The target is a CSD domain-containing protein.

Target sequence: MEKKREQKRRRGKVLFFDENLGSGILQPRGSKERIKFTYKDVIGESSFVILFEGEEVEFWYENRRIRVKRSGKI

Starting binder: SEENDAGLSPEQREVKRALRRILKELVDELREEFAIVFNQKQFVISLKAQGKISPTLADKLISVLEAEKQRIKQRYKTLKQASEIVEAL

Predicted starting complex, target first:
């Protein structure tokens, strides 16, 4: 039995993603906040993580670690 | 977004849904193309590091592949703009 602490998923937009470093910045919907993330934080990708600038994502926190997933929208 | 669809006729909703599908497919293709170009670039970098090709050849290929990556990113921006128009319908 495992920890089940998962915060509600929020929507955000990718402001920037550097595919060479595997790192980026997202901005939550309705906020001026800028949140850093890396490719290790992105789930739902099997082998190669690329996020385009302007792409919509979902993000949430598990045990104080950010998780990011493409929302399926462009 | 789908919440903006509430005022649309069934026909308008169907058209909007079809356009979203087309755009998603085009973006999926761009993402696959980007992955290929990125992997080709990393492979050329590896060949250069192993001394299997001349630095001059490697640098030219890396430059071409980097330019292709930038073209794909620009094509995404165009598709994103189209998506924003579709969502405003």
């Amino acid at each position: 039995m495992e920890k089940k602490r998962e915060q509600k998923r929020r929507r955000g937009k990718v402001l920037f993603f550097d595919e060479n470093l595997g790192s980026g910045i997202l901005q939550p919907r309705g906020s001026k906040e800028r949140i850093k993330f890396t490719y290790k934080d992105v789930i739902g990708e099997s082998s190669f993580v690329i996020l385009f600038e302007g792409e919509e994502v979902e993000f949430w926190y598990e045990n104080r670690r950010i998780r990011v997933k493409r929302s399926g929208k462009i | 977004s789908e919440e903006n669809d509430a005022g649309l006729s069934p026909e308008q909703r169907e058209v909007k849904r079809a356009l979203r599908r087309i755009l998603k497919e085009l973006v999926d293709e761009l993402r696959e193309e980007f992955a290929i170009v990125f992997n080709q670039k990393q492979f050329v970098i590896s060949l250069k590091a192993q001394g299997k090709i001349s630095p001059t050849l490697a640098d030219k290929l890396i430059s071409v592949l980097e330019a292709e990556k930038q073209r794909i990113k620009q094509r995404y921006k165009t598709l994103k703009q189209a998506s924003e128009i579709v969502e405003a319908l």

All structures and outcomes described here are computational predictions, judged at the binding interface, and none has been measured.

Q: Which is predicted to bind the target more strongly, the starting binder or its Y76N mutant?

A: The starting binder, which remains the best design so far. On the binder's second helix, Y76 lies against the target's F52 and E55. The shorter asparagine still reaches F52 but loses E55. Reduced coverage of this patch may be the cost, and a new contact between binder K24 and target I74 does not make up for it.

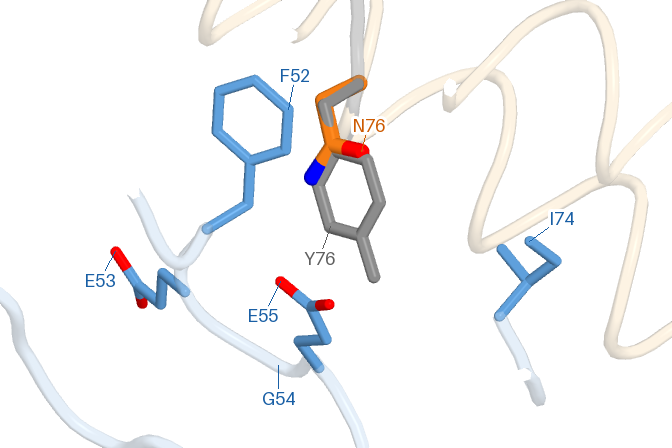
Y76N is shown with the old side chain in gray, the new one in orange, and target residues F52, E53, G54, E55 and I74 in blue. The close-ups each come from a single predicted structure, whose polar contacts are dashed; the discussion ignores those that don't recur across predictions.

Q: Is A35I worth making in the binder?

A: Probably, yes. A gain in binding is predicted, and the mutation is carried forward. A35, on the first helix, meets only the target's F48, whereas isoleucine spans F48 and I50. Binder F38 also picks up target N20. The larger, branched side chain likely fills space that alanine leaves open over this hydrophobic target loop.

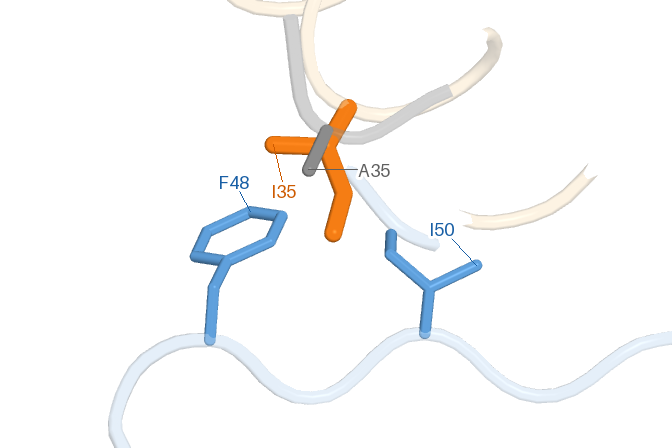
A35I is shown beside the target's F48 and I50.

Q: Is the mutant with K69F, L79F and K80Y predicted to strengthen or weaken binding?

A: It is predicted to weaken it greatly, and is dropped. All three mutations lie on the second helix. Phenylalanine at 69 still touches target E19 but cannot replace lysine's salt bridge to it. Binder K80 rests on target I74 and hydrogen-bonds to the backbone of G54 and I74, while tyrosine only grazes them. Position 79 stays marginal. Losing the lysines' polar contacts plausibly outweighs the hydrogen bonds that appear elsewhere, though no single mutation can be blamed.

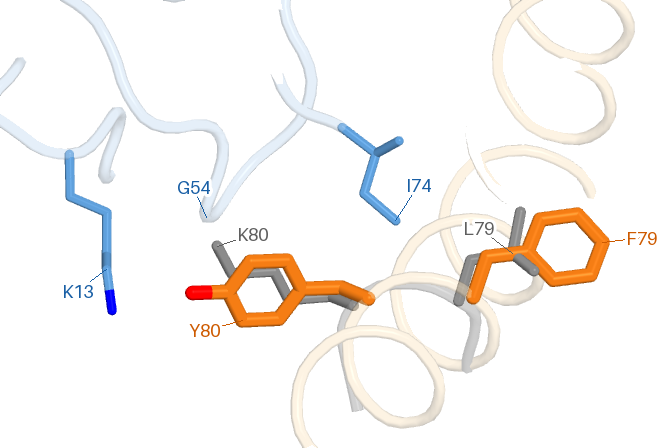
K80Y and L79F are shown with the target's K13, G54 and I74.

Q: How do N39F, L79Y and L89Q together change affinity for the target?

A: They are predicted to raise it, and all three are kept. N39, on the first helix, has no lasting contact, but phenylalanine there reaches the target's F48. Position 79 only brushes target I74 before and after, and position 89, at the binder's tail, engages nothing steadily. Added aromatic packing on F48 is the most visible explanation, but the gain belongs to the set.

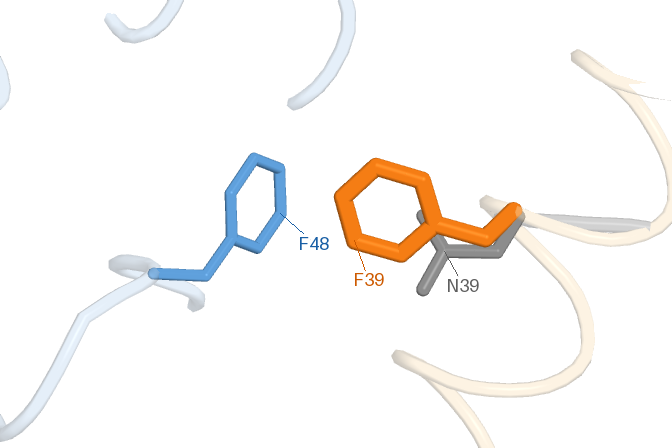
N39F is shown next to the target's F48.

Q: Does combining K24A, Q42L and Y76L leave binding unchanged?

A: No, predicted binding falls sharply, so the set is discarded. Binder K24 and Q42, on the first helix, have only glancing contacts to lose. Y76 by now covers the target's F52, E55 and I74, and leucine retains only F52. Binder R31 and I35 also stop packing against target I50, and binder I72 leaves F52. This suggests a broad loosening that a new salt bridge from binder K77 to target E53 cannot offset.

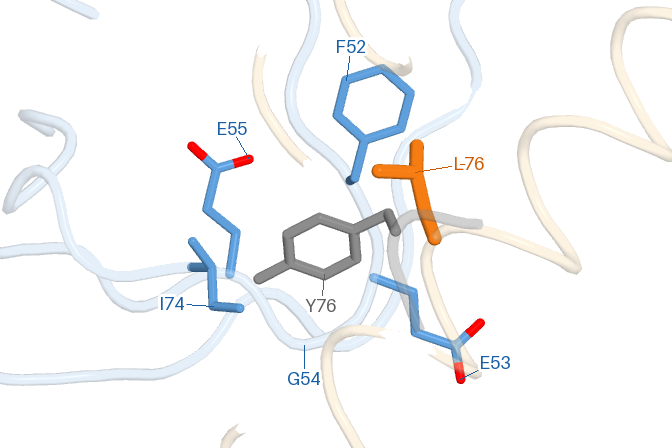
Y76L is shown with the target's F52, E53, G54, E55 and I74.

Q: Which binds more strongly in the prediction, the L30E mutant or the best design so far?

A: Neither; they look equivalent, and L30 stays. This first-helix position only skims the target's F52, whether it holds leucine or glutamate. Burying a charge against an aromatic ring is usually costly, so the side chain probably sits far enough toward the edge to stay solvated.

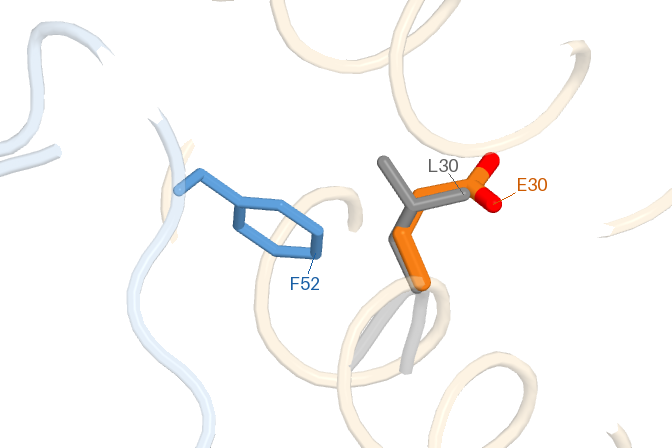
L30E is shown near the target's F52.

Q: Would K77Y be worth adding?

A: Not for binding; no change is expected, and it is not adopted. K77, on the second helix, makes only faint contact with target E53, and tyrosine finds no steady partner. Binder I35 loses its contact with target F48, apparently at little cost, perhaps because binder F38 and F39 still cover that ring.

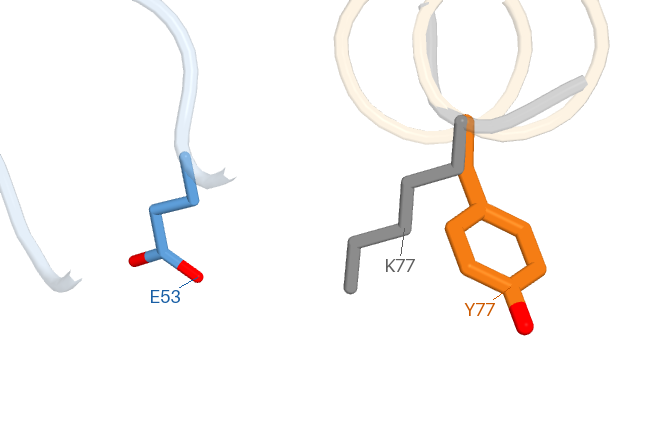
K77Y is shown with the target's E53.

Q: Is Y76K predicted to strengthen or weaken binding?

A: It is predicted to strengthen it, and this mutant becomes the best design so far. Tyrosine lies across the target's F52, E55 and I74. Lysine keeps the F52 contact and hydrogen-bonds to the backbone of target E53 and I74, while binder L30 settles against F52. Lysine may suit the site because its hydrocarbon stem can lie along a ring while its amine reaches backbone carbonyls, though that need not be the only way to fit here.

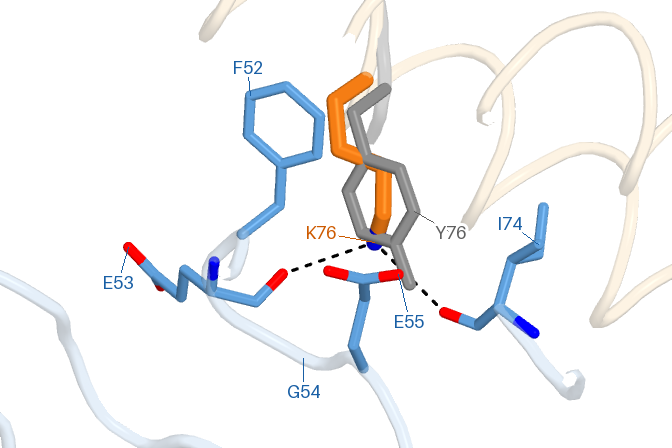
Y76K is shown among the target's F52, E53, G54, E55 and I74.

Q: What does F34K do to affinity?

A: It is predicted to lower it a great deal, so F34 stays. From the first helix, this ring contacts the target's E19, I50 and F52. Lysine still reaches I50 and F52 and forms a salt bridge with E19. However, binder K73 loses its own bridge to E19, binder K69 stops packing there, and binder K76 loses its hydrogen bond to target E53. The new charge seems to compete for an acid that already has partners, while covering the hydrophobic patch less well.

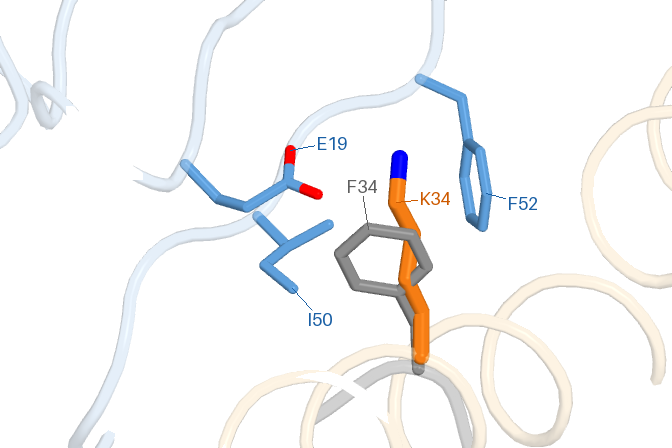
F34K is shown with the target's E19, I50 and F52.

Q: Does K76L leave binding as it is?

A: No, modelled binding drops steeply, and K76 is retained. Leucine touches target F52, but its side chain cannot hydrogen-bond to the backbone of E53 or I74. Binder V27 and L30 also come away from F52, and binder D28 loses a salt bridge to target R70, although binder K77 gains one to E53. Leucine's shape may unsettle how the first helix sits on the target.

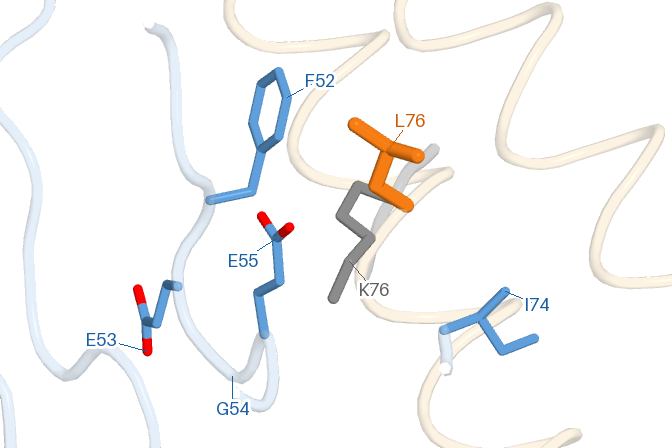
K76L is shown beside the target's F52, E53, G54, E55 and I74.

Q: How does a mutant carrying V27I, L30F and I72M rank against the best design so far?

A: The best design so far is predicted to bind far more strongly, and keeps its place. Binder V27, L30 and I72 gather around target F52 from both helices, with V27 also touching I74. Phenylalanine at 30 holds on to F52, but isoleucine at 27 merely grazes target E55 and methionine at 72 has no stable contact. Binder K76 loses its hydrogen bond to I74, and binder K80 its packing there. The replacements are all hydrophobic, so their combined bulk or shape is the likely trouble.

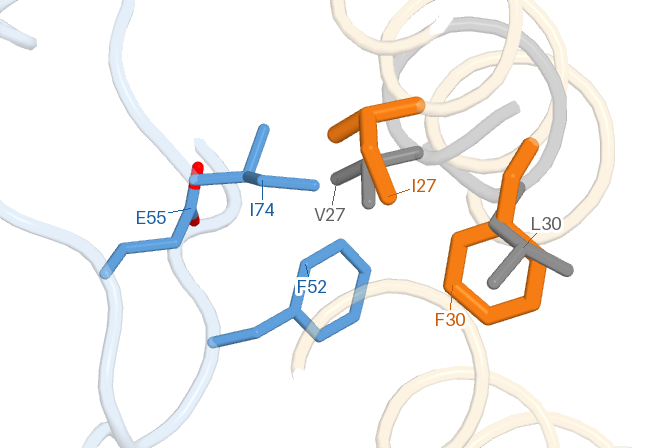
V27I and L30F are shown with the target's F52, E55 and I74.

Q: Are D28Q, K69N and K73W worth making together in the binder?

A: Probably not; binding is predicted to fall heavily, and none is kept. Each removes a salt bridge: binder D28 pairs with target R70, and binder K69 and K73 with target E19. The mutant cannot be placed reliably on the target, so its new contacts are unknown. These charge pairs may collectively help hold the two helices in position.

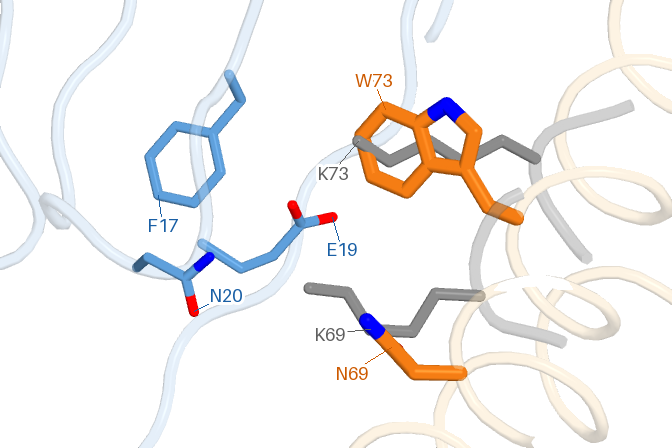
K69N and K73W are shown with the target's F17, E19 and N20.

Q: Are E3Y, K76Y and K80R together expected to strengthen or weaken binding?

A: They are expected to weaken it, and are left behind. In the binder's opening loop, E3Y trades a salt bridge with the target's K73 for packing against it. Tyrosine at 76 touches target F52 and E55 without lysine's backbone hydrogen bonds, while arginine at 80 stays on target I74 and adds a bond to its backbone. Binder V27 and L30 lose F52, and binder D28 loses target R70. The decline fits the earlier preference for lysine over tyrosine at 76, though the other mutations may contribute.

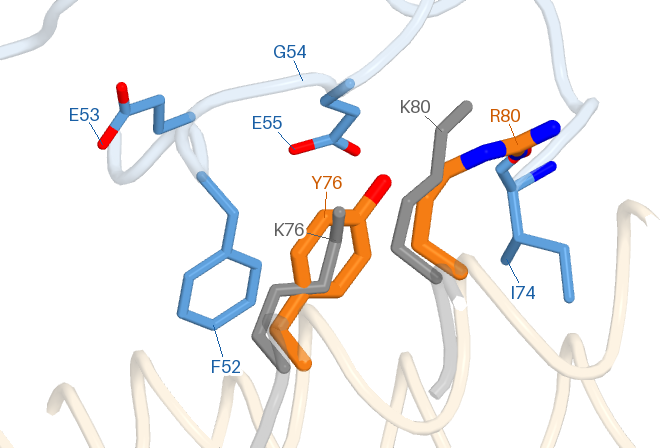
K76Y and K80R are shown with the target's F52, E53, G54, E55 and I74.

Q: How does K76D affect affinity?

A: Computed affinity is much lower, and lysine stays. Aspartate still touches target F52 but cannot donate hydrogen bonds to the backbone of E53 and I74. It also puts a negative charge near the target's E53 and E55, which probably repel it. Binder K80 gains contact with target G54 and E55, but binder V27 and L30 again leave F52, and binder D28 parts from target R70.

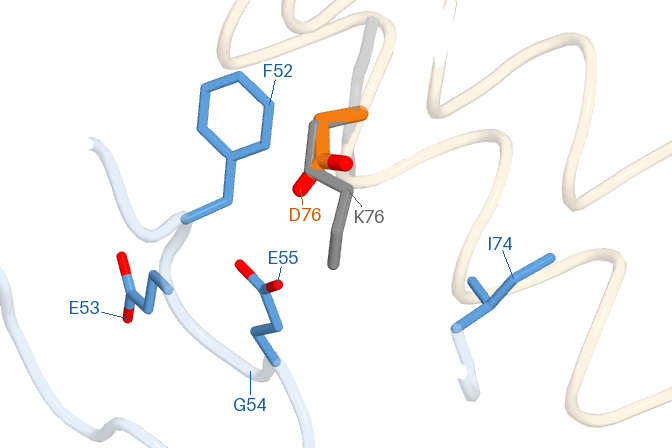
K76D is shown near the target's F52, E53, G54, E55 and I74.

Q: Is binding the same after I35F, Y79L and K80Y?

A: No, a large loss is predicted, and the set is rejected. Phenylalanine at 35 meets target F48 and I50 as isoleucine does, and leucine at 79 gives up only a faint touch on target I74. Tyrosine at 80 keeps I74 and spreads onto G54 and E55, and new salt bridges form to target E53 and K13. These contacts do not explain the loss. The cost may lie on the first helix, where binder V27 and L30 slip off target F52 and binder D28 releases target R70.

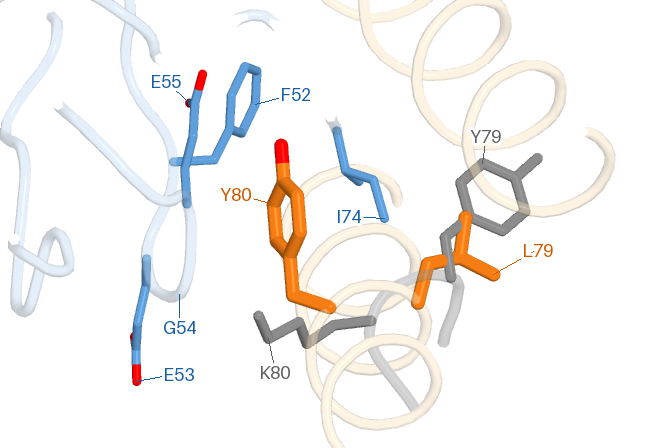
K80Y and Y79L are shown with the target's F52, E53, G54, E55 and I74.

Q: Which is the stronger predicted binder, the E3Q mutant or the best design so far?

A: Neither; they come out about level, and E3 remains. Glutamine gives up the salt bridge to the target's K73 and makes no lasting contact in its place. A charge pair on a terminal loop is probably exposed and mobile, which would make it worth little.

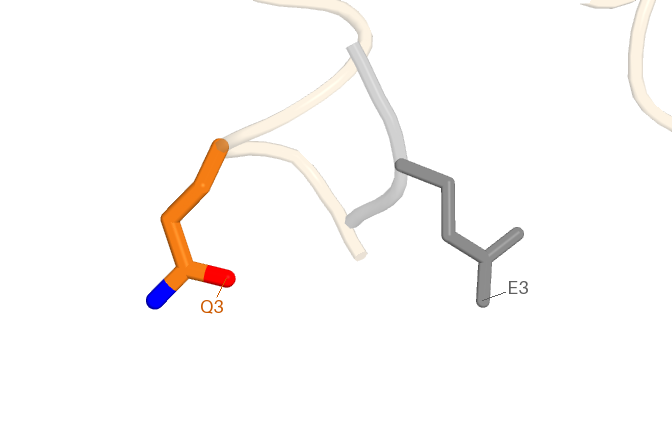
E3Q is shown with the old binder laid onto the new pose, and no target residue is close enough to be drawn.

Q: Is there anything to gain from E3Y, K24M and L30N together?

A: Probably not; binding is predicted to be far weaker, and the mutations are discarded. Beforehand, binder E3 pairs with target K73, binder K24 leans on target G72, and binder L30 lies against target F52. No dependable bound arrangement emerges for the mutant, so contacts cannot settle the cause. Since E3Q and L30E are each tolerated, simply losing those original side chains is an unlikely explanation. Asparagine's poor fit in helices could play a part.

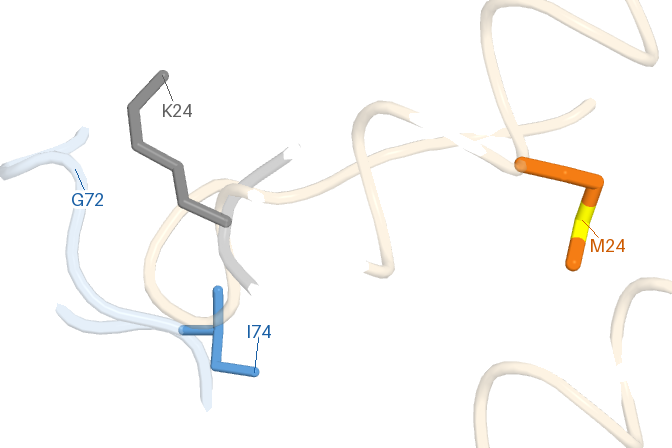
K24M is shown near the target's G72 and I74, with the mutant laid onto the earlier design's pose.

Q: Is K76V predicted to strengthen or weaken binding?

A: Neither; predicted binding stays about the same, and K76 is kept. Valine holds the contact with target F52 without the backbone hydrogen bonds to E53 and I74, so those bonds appear dispensable. Binder L30 leaves F52, but binder V27 stays on it and binder D28 still pairs with target R70, unlike with leucine or aspartate at 76. What matters may be touching F52 without disturbing these first-helix contacts.

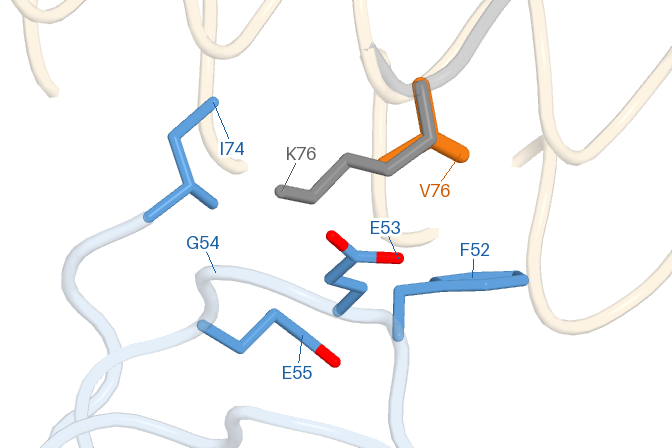
K76V is shown with the target's F52, E53, G54, E55 and I74.

The best design overall carries A35I, N39F, Y76K, L79Y and L89Q. It is predicted to bind far better than the starting binder, and its interface is modelled with confidence.

Final binder: SEENDAGLSPEQREVKRALRRILKELVDELREEFIIVFFQKQFVISLKAQGKISPTLADKLISVLEAEKQRIKQRKKTYKQASEIVEAQ

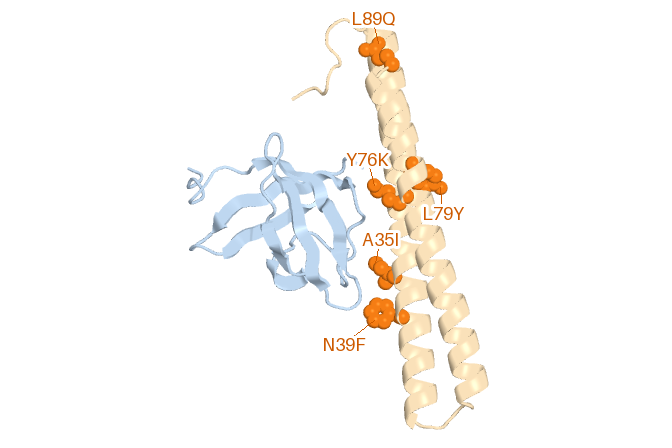
The whole final complex is shown with the target in pale blue, the binder in pale orange, and side chains that differ from the start as orange spheres.

Q: What does this target want from a binder?

A: The predictions favor close hydrophobic cover of the target's F48, I50 and F52. On the binder, that means an aromatic ring at 34, isoleucine rather than alanine at 35, and phenylalanines at 38 and 39, although F39 is tested only alongside other mutations. Binder V27, L30 and I72 complete the cluster around F52, with position 30 able to accept glutamate. At binder position 76, lysine and compact valine do about equally well, tyrosine less well and asparagine worse than tyrosine, while leucine and aspartate fall far below lysine.

Around this core, the favored designs keep complementary charges: binder K69 and K73 against target E19, binder R31 against target E55, and binder D28 against target R70. They also keep binder K80 on target I74. Support for these comes from modelled contacts and combined mutations, so their separate worth is uncertain. Binder positions 3 and 77 seem to matter little.

The predictions argue against lysine at binder position 34, an acid near the target's E53 and E55, and reshaping several residues around F52 at once. They also disfavor combinations that remove the lysines facing target E19 or put tyrosine at binder position 80. New contacts at the rim do not appear to repay a loosened hold on the target's F52 and R70.